# Antibody variants against a Pseudoalteromonas fimbrial protein

The target is a fimbrial protein from Pseudoalteromonas.

Target sequence: MNKIKFLTLLLAFSGTVNASCNKYACEGVSNVVFSSVVATTDEVKIKFHEGTDATLSCSLDNDNAALLNSQSANYRNMQSMLLTAIAANLPIALKFDNTSPICEVESIEVKVVE

Starting antibody Fv, numbered sequentially along each chain: VH: EVQLVQSGAEVKKPGSSVKVSCKASGGTGRYYYISWVRQAPGQGLEWMGVIIPTNGRTNYAQKFQGRVTITADESTSTAYMELSSLRSEDTAVYYCARTERAGGVFSYWGQGTLVTVSS VL: NFMLTQPHSVSESPGKTVTISCTRSSGSIGDNFVQWYQQRPGSAPTTVIYEDSKRPSGVPDRFSGSIDSSSNSASLTISGLKTEDEADYYCQSFLYRKMITVFGGGTKLTVL

Co-folded model of the target and the binder:
Amino acid sequence: MNKIKFLTLLLAFSGTVNASCNKYACEGVSNVVFSSVVATTDEVKIKFHEGTDATLSCSLDNDNAALLNSQSANYRNMQSMLLTAIAANLPIALKFDNTSPICEVESIEVKVVE
Amino acid sequence: EVQLVQSGAEVKKPGSSVKVSCKASGGTGRYYYISWVRQAPGQGLEWMGVIIPTNGRTNYAQKFQGRVTITADESTSTAYMELSSLRSEDTAVYYCARTERAGGVFSYWGQGTLVTVSS
Amino acid sequence: NFMLTQPHSVSESPGKTVTISCTRSSGSIGDNFVQWYQQRPGSAPTTVIYEDSKRPSGVPDRFSGSIDSSSNSASLTISGLKTEDEADYYCQSFLYRKMITVFGGGTKLTVL
């Protein structure tokens, strides 16, 4: 009996479950789209997974993060939707502000899964 | 409306350095990029590098890596480009350009600074 | 990194339509926004198209931009050509994660 370890090939896992990002937006199940949410004294940041942002048209910061702009009229609603999506690992879409050269989240859509 | 006003023309000897300034008046966003682009006589546009003034992050074109330094002073709304070890082929008009939007468009350009390198 | 390739020159008569191509050497043209600049002799460039197809305020609607995925190229189209359109035209993309700007080589438009 050969003990052929299927080094099953981590290869089978490479690249198949990633956020879908384009120039304007990223979407997917929450834990695929981003890795953490960080609140600092001045801002809330959404940290993306490495390599998620290949086609974005805005700059993530050195921590691979986008800003949730605290001066948005819906800032608190967007925070609540973000936290809800995290807690239940819901599908989420994040749209970035085209009038900013850095990635600032303009809208959040949380989808109900059936 | 943003205006970008650059420092005046310069004549330099080979082996020296030049530092060109770019002062902005106006501006609508908290965040913006400043790029430096040069154009040798009769040639096309050549991107040299970029700075994000709010955090000082830079990137330089490979060709200029090690010779170019881009800095910014937010308190005076001024960016600087310093090019060292000048050669005759560095004779060009040097532009600063400002990006205020996603996608990297240069929405505003300075008037250009002619740098002539001659012995 | 990729290159953007433009024809060296194009010419056309007043009142006609010209198209200037900008072909991307690797990766998809649609992955990054394309801008177009006009430069008249002795002047700094000015934007005529940004974000593939948008016009800044003050740019006539006879300037249009488009993307063709099948040829992996962007195009600047100028209809109703006027002699004042005679200039050099550059396409540009920005590679955002690397913070790199790529310019095309430029196209001299002659209006005859």
């Amino acid at each position: 009996m050969n003990k052929i370890k299927f080094l099953t090939l981590l290869l089978a896992f490479s690249g198949t479950v990633n956020a879908s990002c384009n120039k304007y937006a990223c979407e997917g199940v929450s834990n695929v789209v981003f890795s953490s949410v960080v609140a600092t004294t001045d801002e809330v940041k959404i940290k993306f997974h490495e390599g998620t942002d290949a086609t974005l048209s805005c700059s993530l910061d050195n921590d691979n993060a986008a800003l949730l702009n605290s001066q948005s009229a819906n800032y608190r609603n967007m925070q609540s939707m973000l936290l809800t999506a995290i807690a239940a690992n819901l599908p989420i879409a994040l749209k970035f502000d085209n009038t900013s050269p850095i990635c600032e989240v303009e809208s959040i859509e949380v989808k109900v899964v059936e | 409306e943003v205006q970008l006003v650059q420092s005046g023309a310069e004549v330099k000897k080979p082996g020296s350095s030049v530092k060109v300034s770019c002062k902005a008046s106006g501006g609508t966003g908290r965040y913006y990029y400043i790029s430096w682009v040069r154009q040798a006589p009769g040639q096309g546009l050549e991107w040299m590098g970029v700075i994000i003034p709010t955090n000082g992050r830079t990137n330089y074109a490979q060709k200029f890596q090690g010779r170019v330094t881009i800095t910014a002073d937010e308190s005076t709304s001024t960016a600087y480009m310093e090019l060292s070890s000048l050669r005759s082929e560095d004779t060009a008009v040097y532009y600063c350009a400002r990006t205020e939007r996603a996608g990297g468009v240069f929405s505003y350009w300075g008037q250009g600074t002619l740098v002539t390198v001659s012995s | 990194n990729f290159m953007l390739t433009q024809p060296h020159s194009v010419s056309e008569s007043p009142g006609k339509t010209v198209t200037i191509s900008c072909t991307r050497s690797s990766g998809s043209i649609g992955d990054n926004f394309v801008q177009w600049y006009q430069q008249r002799p002795g002047s700094a460039p000015t934007t005529v198209i940004y974000e593939d197809s948008k016009r800044p305020s003050g740019v006539p609607d006879r300037f249009s931009g488009s993307i063709d995925s099948s040829s992996n190229s962007a195009s600047l189209t100028i209809s109703g050509l006027k002699t004042e359109d005679e200039a050099d035209y550059y396409c540009q993309s920005f590679l955002y994660r690397k913070m790199i700007t790529v310019f095309g080589g430029g196209t001299k438009l002659t209006v005859l």

All structures and binding effects described here come from computation, and none has been measured.

## Design 1: heavy Y33L/N55F

In the starting antibody, heavy Y33 in CDR-H1 rests against target P101 and hydrogen-bonds to its backbone, while heavy N55 in CDR-H2 has no consistent partner. The double mutant is predicted to bind far more tightly and becomes the current lead.

Heavy L33 still touches target P101, without the hydrogen bond. Heavy F55 meets target D61 and I102, and its backbone hydrogen-bonds to target N62. Heavy I52 also gains contact with target I102, and heavy R101 with target T99. Better hydrophobic coverage around target I102 may explain the gain, but neither mutation can be credited alone.

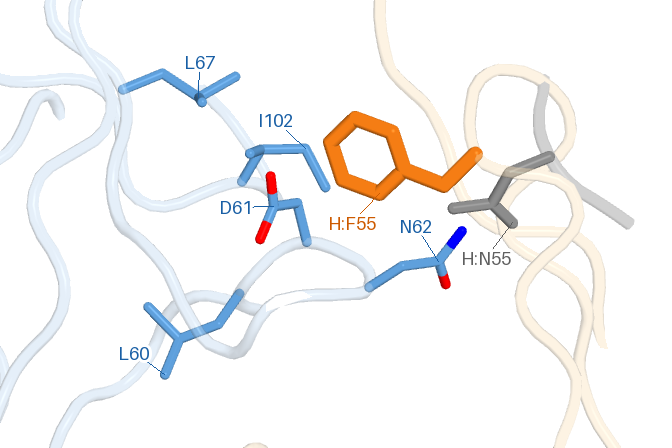
Heavy N55F is shown with the old side chain in gray, the new one in orange, and target L60, D61, N62, L67 and I102 in blue. Dashes in these pictures mark polar contacts in a single prediction; a bond that most other predictions lack is treated as absent in the text.

## Design 2: heavy R57D/R101L

Heavy R57 in CDR-H2 hydrogen-bonds to the backbone of target L60 and D61, and heavy R101 in CDR-H3 lies against target T99. With both replaced, predicted affinity decreases sharply, and the current lead stands.

The variant has no reliable modelled binding mode. Aspartate cannot donate arginine's hydrogen bonds and might repel target D61, although the leucine could also contribute.

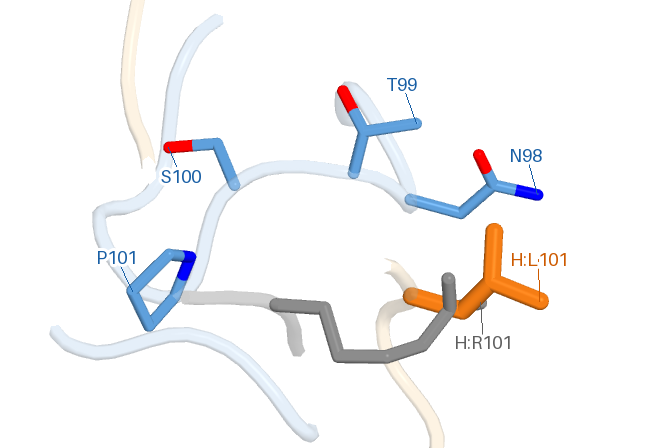
Heavy R101L is shown with target N98, T99, S100 and P101.

## Design 3: heavy A102W

Heavy A102 in CDR-H3 sits against target S57 and N98 and forms main-chain hydrogen bonds with target N98 and S100. Tryptophan here is predicted to be strongly deleterious and is not kept.

The antibody can no longer be placed on the target with confidence. The bulky indole probably prevents the close approach that backbone pairing requires.

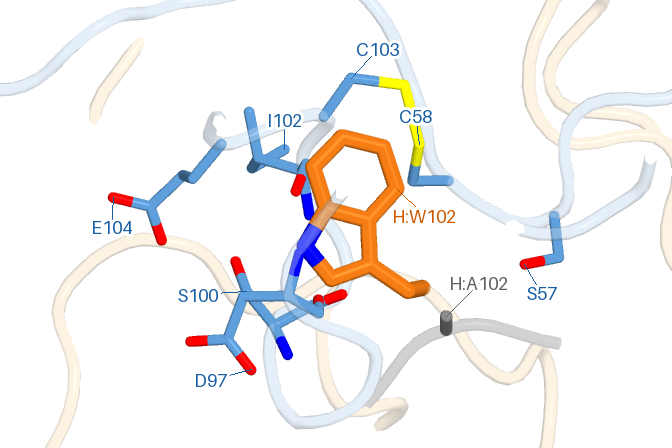
Heavy A102W, laid onto the earlier design's pose, is shown among target S57, C58, D97, S100 and I102.

## Design 4: heavy T99F/light N32D

Heavy T99 in CDR-H3 only grazes target P101, and light N32 in CDR-L1 has similarly faint contact with target K23. This design underperforms the current lead by a wide margin in silico, and both mutations are dropped.

No dependable complex emerges, and the marginal original contacts do not explain the loss. Either mutation might disturb the shape of its loop.

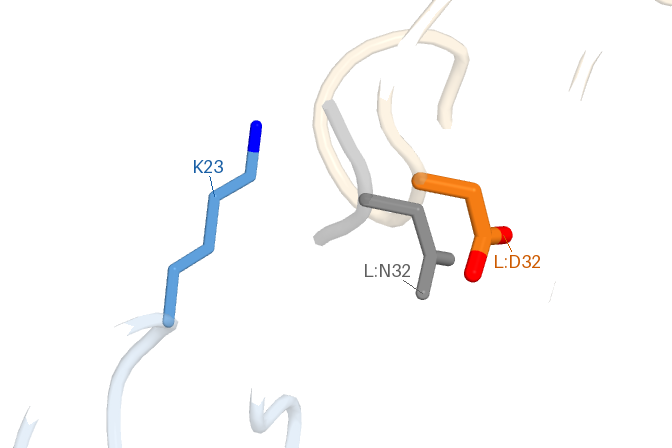
Light N32D is shown with target K23.

## Design 5: heavy R101K/light F94M

Heavy R101 contacts target T99, while light F94 in CDR-L3 just reaches target S59. Together the mutations are predicted to be neutral, so the current lead is unchanged.

Heavy K101 still meets target T99, light M94 has no persistent contact, and heavy R57 picks up target N62. Lysine plausibly stands in for arginine because both are long and positively charged.

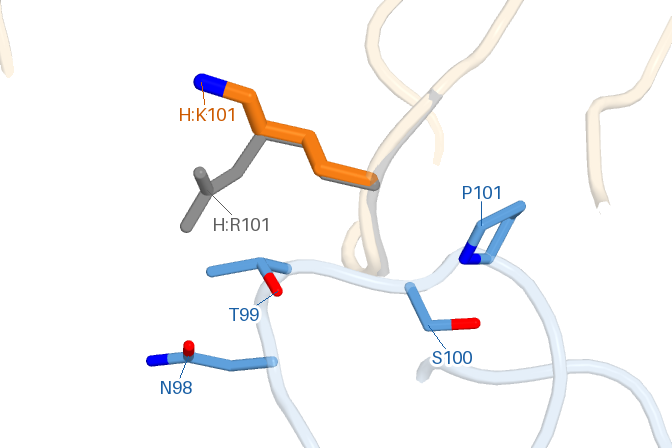
Heavy R101K is shown beside target N98 through P101.

## Design 6: heavy R57K

The arginine at heavy position 57 donates hydrogen bonds to the backbone of target L60 and D61. Predicted affinity increases with lysine, and this design becomes the current lead.

Heavy K57 keeps only the bond to target L60. Light R97 gains contact with target A54, while heavy I52 loses target I102. These shifts offer no clear reason for the gain, though lysine preserves a positive charge near the acidic target D61.

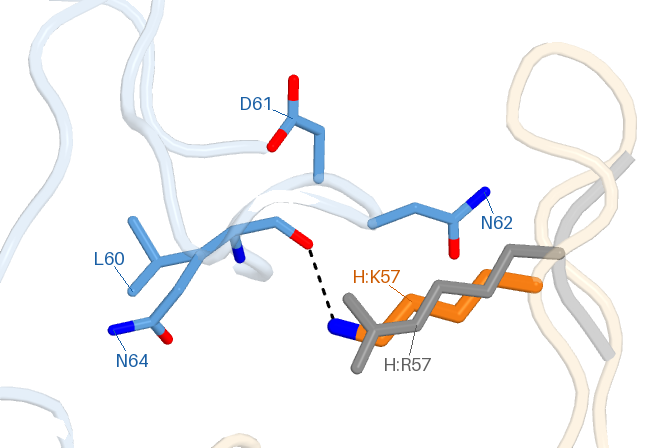
Heavy R57K is shown with target L60, D61, N62 and N64.

## Design 7: light M99Y

Light M99 in CDR-L3 makes glancing contact with target S59. The tyrosine variant is predicted to bind more weakly than the current lead and is set aside.

Light Y99 lies against target S59 and hydrogen-bonds to the backbone of target L60. Meanwhile, heavy K57 loses its own bond to that backbone, and light R97 leaves target A54. The tyrosine may compete with the lysine, so that its new bond displaces a more useful one.

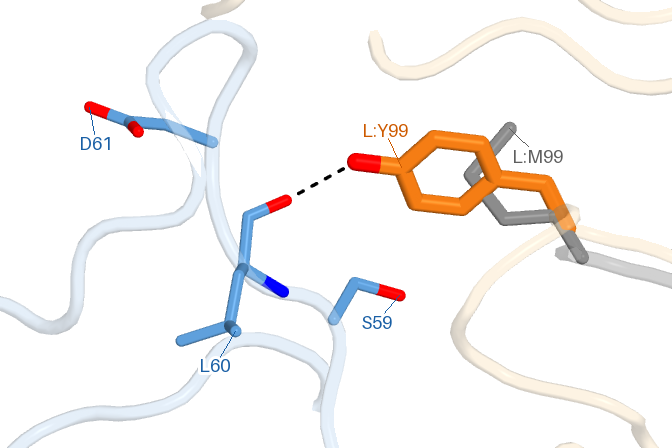
Light M99Y is shown with target S59, L60 and D61.

## Design 8: heavy Y31T

Heavy Y31 in CDR-H1 spans target L67, P101, I102 and E104. Threonine leaves predicted affinity about the same, and the current lead keeps its tyrosine.

Heavy T31 reaches only target P101 and I102, while heavy F55 adds contact with target L60. The ring's wider reach appears dispensable, or is offset by that added contact.

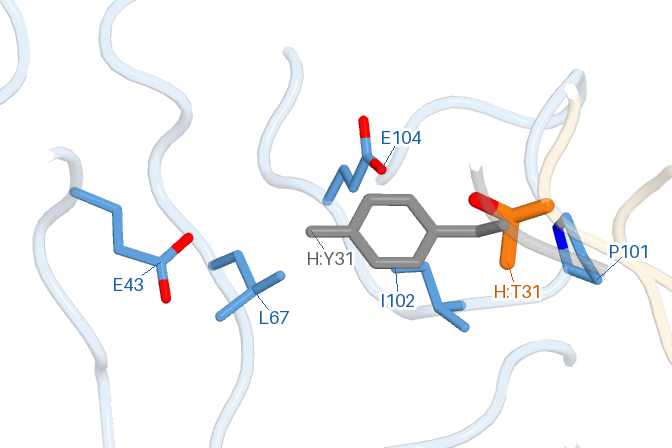
Heavy Y31T is shown with target E43, L67, P101, I102 and E104.

## Design 9: heavy R101S

Serine replaces heavy R101, whose contact is with target T99. The result is inferior to the current lead by the score and is not carried forward.

Heavy S101 still touches target T99. Light Y96 gains target P101, and light D31 loses target T55. Because the local contact survives, the loss may reflect the missing length or charge of arginine.

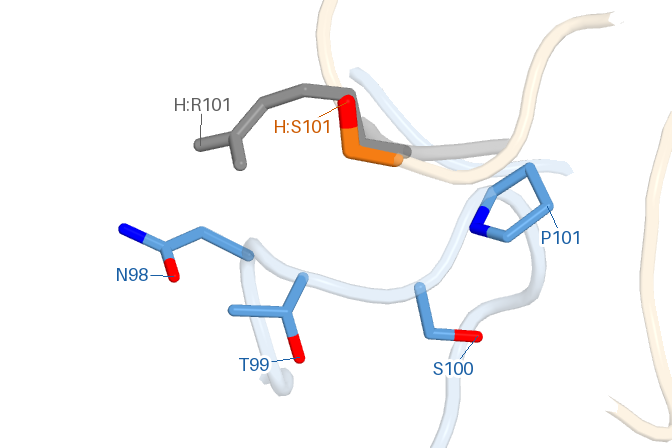
Heavy R101S is shown with target N98, T99, S100 and P101.

## Design 10: heavy R101H

The same heavy R101, next to target T99, changes to histidine, which is larger than serine but mostly uncharged. This mutation is predicted to be deleterious, so arginine stays.

Heavy H101 maintains contact with target T99, and light Y96 again gains target P101. Taken with the serine and lysine designs, this suggests a preference for a long, cationic side chain, although no salt bridge is modelled here.

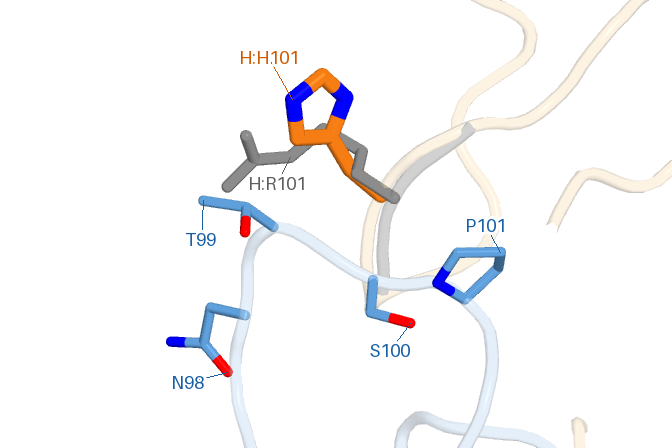
Heavy R101H is shown beside target N98 through P101.

## Design 11: heavy E100S

Heavy E100 in CDR-H3 skims target T99, S100 and P101. The serine variant performs on a par with the current lead in silico and is not adopted.

Heavy S100 remains at the fringe of target T99 and P101. The glutamate's length and charge probably contribute little.

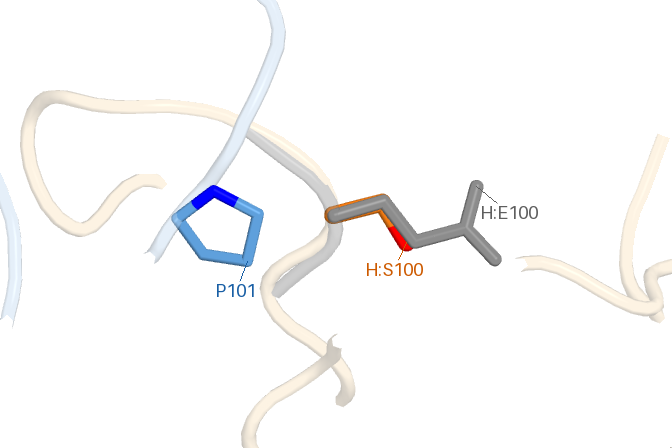
Heavy E100S is shown with target P101.

## Design 12: light Y96G

Light Y96 in CDR-L3 lies along target L56, S57, C58 and S59. With this side chain removed, the antibody is predicted to bind much more tightly and becomes the current lead.

Light G96 forms a main-chain hydrogen bond with target L56, and its backbone also bonds to target S59. Heavy I52 regains target I102, heavy K57 settles against target D61 and N62, and light R97 loses target A54. Glycine's small size and flexibility likely let the loop approach closely enough to exchange ring contacts for backbone hydrogen bonds.

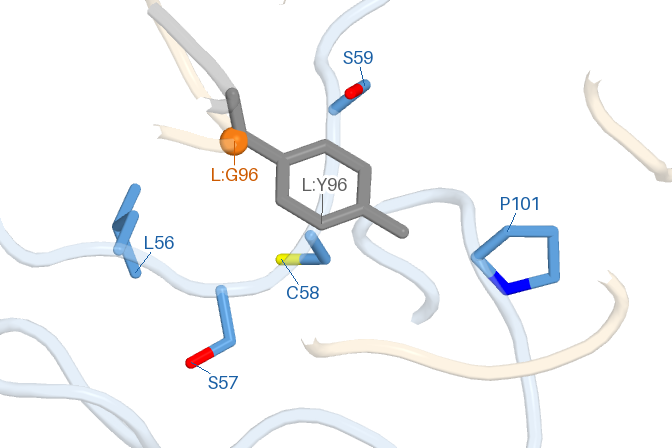
Light Y96G is shown with target L56, S57, C58, S59 and P101.

## Design 13: heavy F55W/E100D

Heavy F55 contacts target D61, L67 and I102 and bonds through its backbone to target N62, while heavy E100 brushes target T99 through P101. Predicted affinity is essentially unchanged, and neither mutation is retained.

Heavy W55 trades target L67 for L60 and keeps the other interactions, while heavy D100 stays peripheral. Heavy Y31 loses target P101 and E104. The pair is probably tolerated because each mutation conserves its residue's chemistry, one aromatic and one acidic.

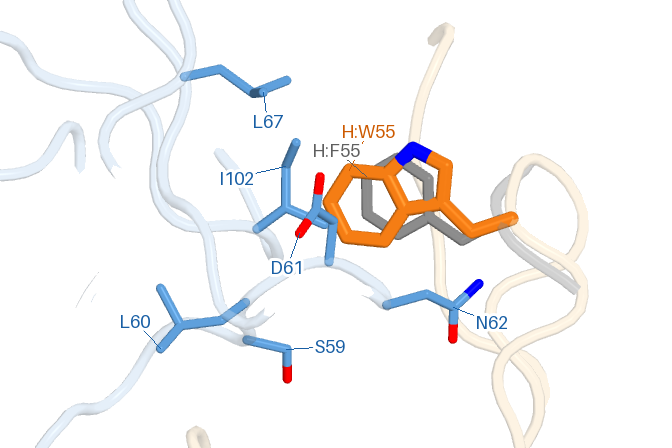
Heavy F55W is shown with target L60, D61, N62, L67 and I102.

## Design 14: light E51L/G96M

Light E51 in CDR-L2 hydrogen-bonds to target N98, and the backbone of light G96 bonds to target L56 and S59. The double mutant is far inferior by the score, leaving the current lead in place.

Light L51 now touches target T99, and light M96 touches target S57, T99 and P101. The hydrogen bonds at both positions disappear, and heavy K57 loses its interactions with target D61 and N62. Nonpolar contact seems a poor substitute for these polar bonds. The result fits a penalty for bulk at light position 96, but does not separate the two mutations.

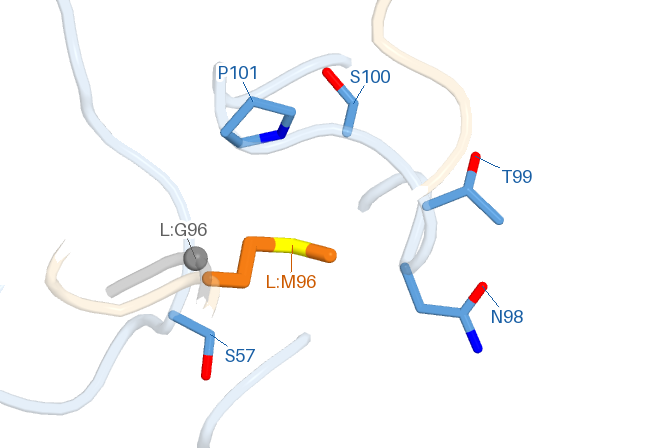
Light G96M is shown with target S57, N98, T99, S100 and P101, with the old binder laid onto the new pose.

## Design 15: heavy A102S

Heavy A102 nestles against target S57, C58 and N98 and pairs with the backbone of target N98 and S100. Serine is predicted to be neutral, and the current lead keeps alanine.

Heavy S102 preserves these interactions and adds a hydrogen bond to the backbone of target N98, while heavy Y31 loses target L67. Serine appears small enough to fit, but its extra bond may only repay the cost of removing water from the hydroxyl.

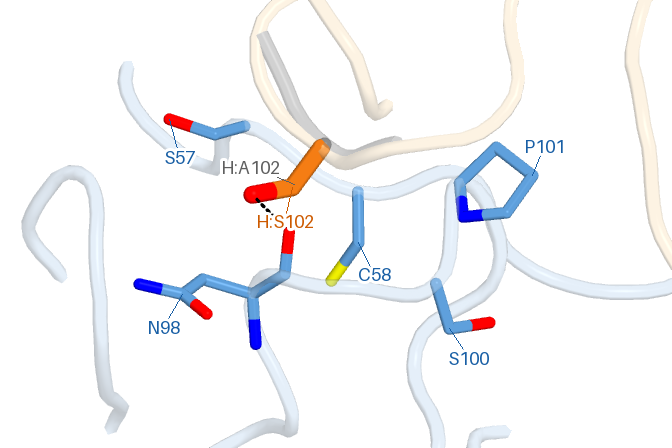
Heavy A102S is shown with target S57, C58, N98, S100 and P101.

## Heavy Y33L/N55F/R57K with light Y96G

Design 12 is the best of the series. It has a confidently modelled interface and is predicted to bind far more tightly than the starting antibody.

Final sequence: VH: EVQLVQSGAEVKKPGSSVKVSCKASGGTGRYYLISWVRQAPGQGLEWMGVIIPTFGKTNYAQKFQGRVTITADESTSTAYMELSSLRSEDTAVYYCARTERAGGVFSYWGQGTLVTVSS VL: NFMLTQPHSVSESPGKTVTISCTRSSGSIGDNFVQWYQQRPGSAPTTVIYEDSKRPSGVPDRFSGSIDSSSNSASLTISGLKTEDEADYYCQSFLGRKMITVFGGGTKLTVL

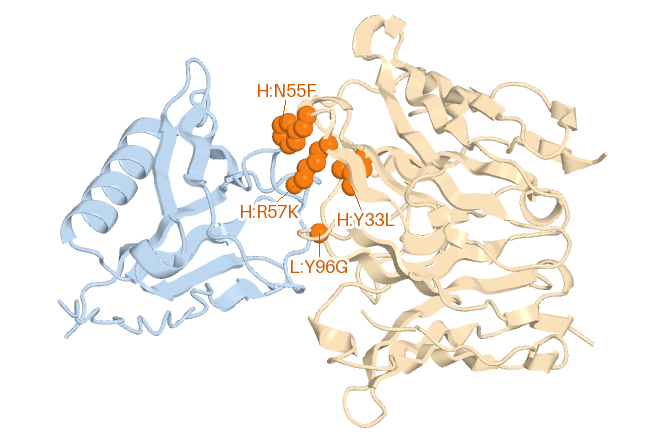
The whole final complex is shown with the target in pale blue, the binder in pale orange, and side chains that differ from the start as orange spheres.

The predictions favor close backbone pairing with two target loops, L56 to N62 and N98 to I102. Heavy A102, heavy G103 (bonded to target S57) and light G96 supply it, with alanine or serine suiting heavy position 102 and glycine suiting light position 96. Around target P101 and I102, they favor hydrophobic cover from heavy L33 and I52 together with an aromatic residue at heavy position 55.

Lysine is preferred at heavy position 57, and a long, positive side chain at heavy position 101. Light E51 bonds to target N98, while light D52 forms a salt bridge with target K23 and light F33 rests against it, though none of these is tested alone. Heavy positions 31 and 100 accept smaller residues.

The predictions disfavor bulk at heavy position 102 or light position 96, loss of the positive charge at heavy position 101 and possibly 57, and a residue at light position 99 that competes for the backbone of target L60.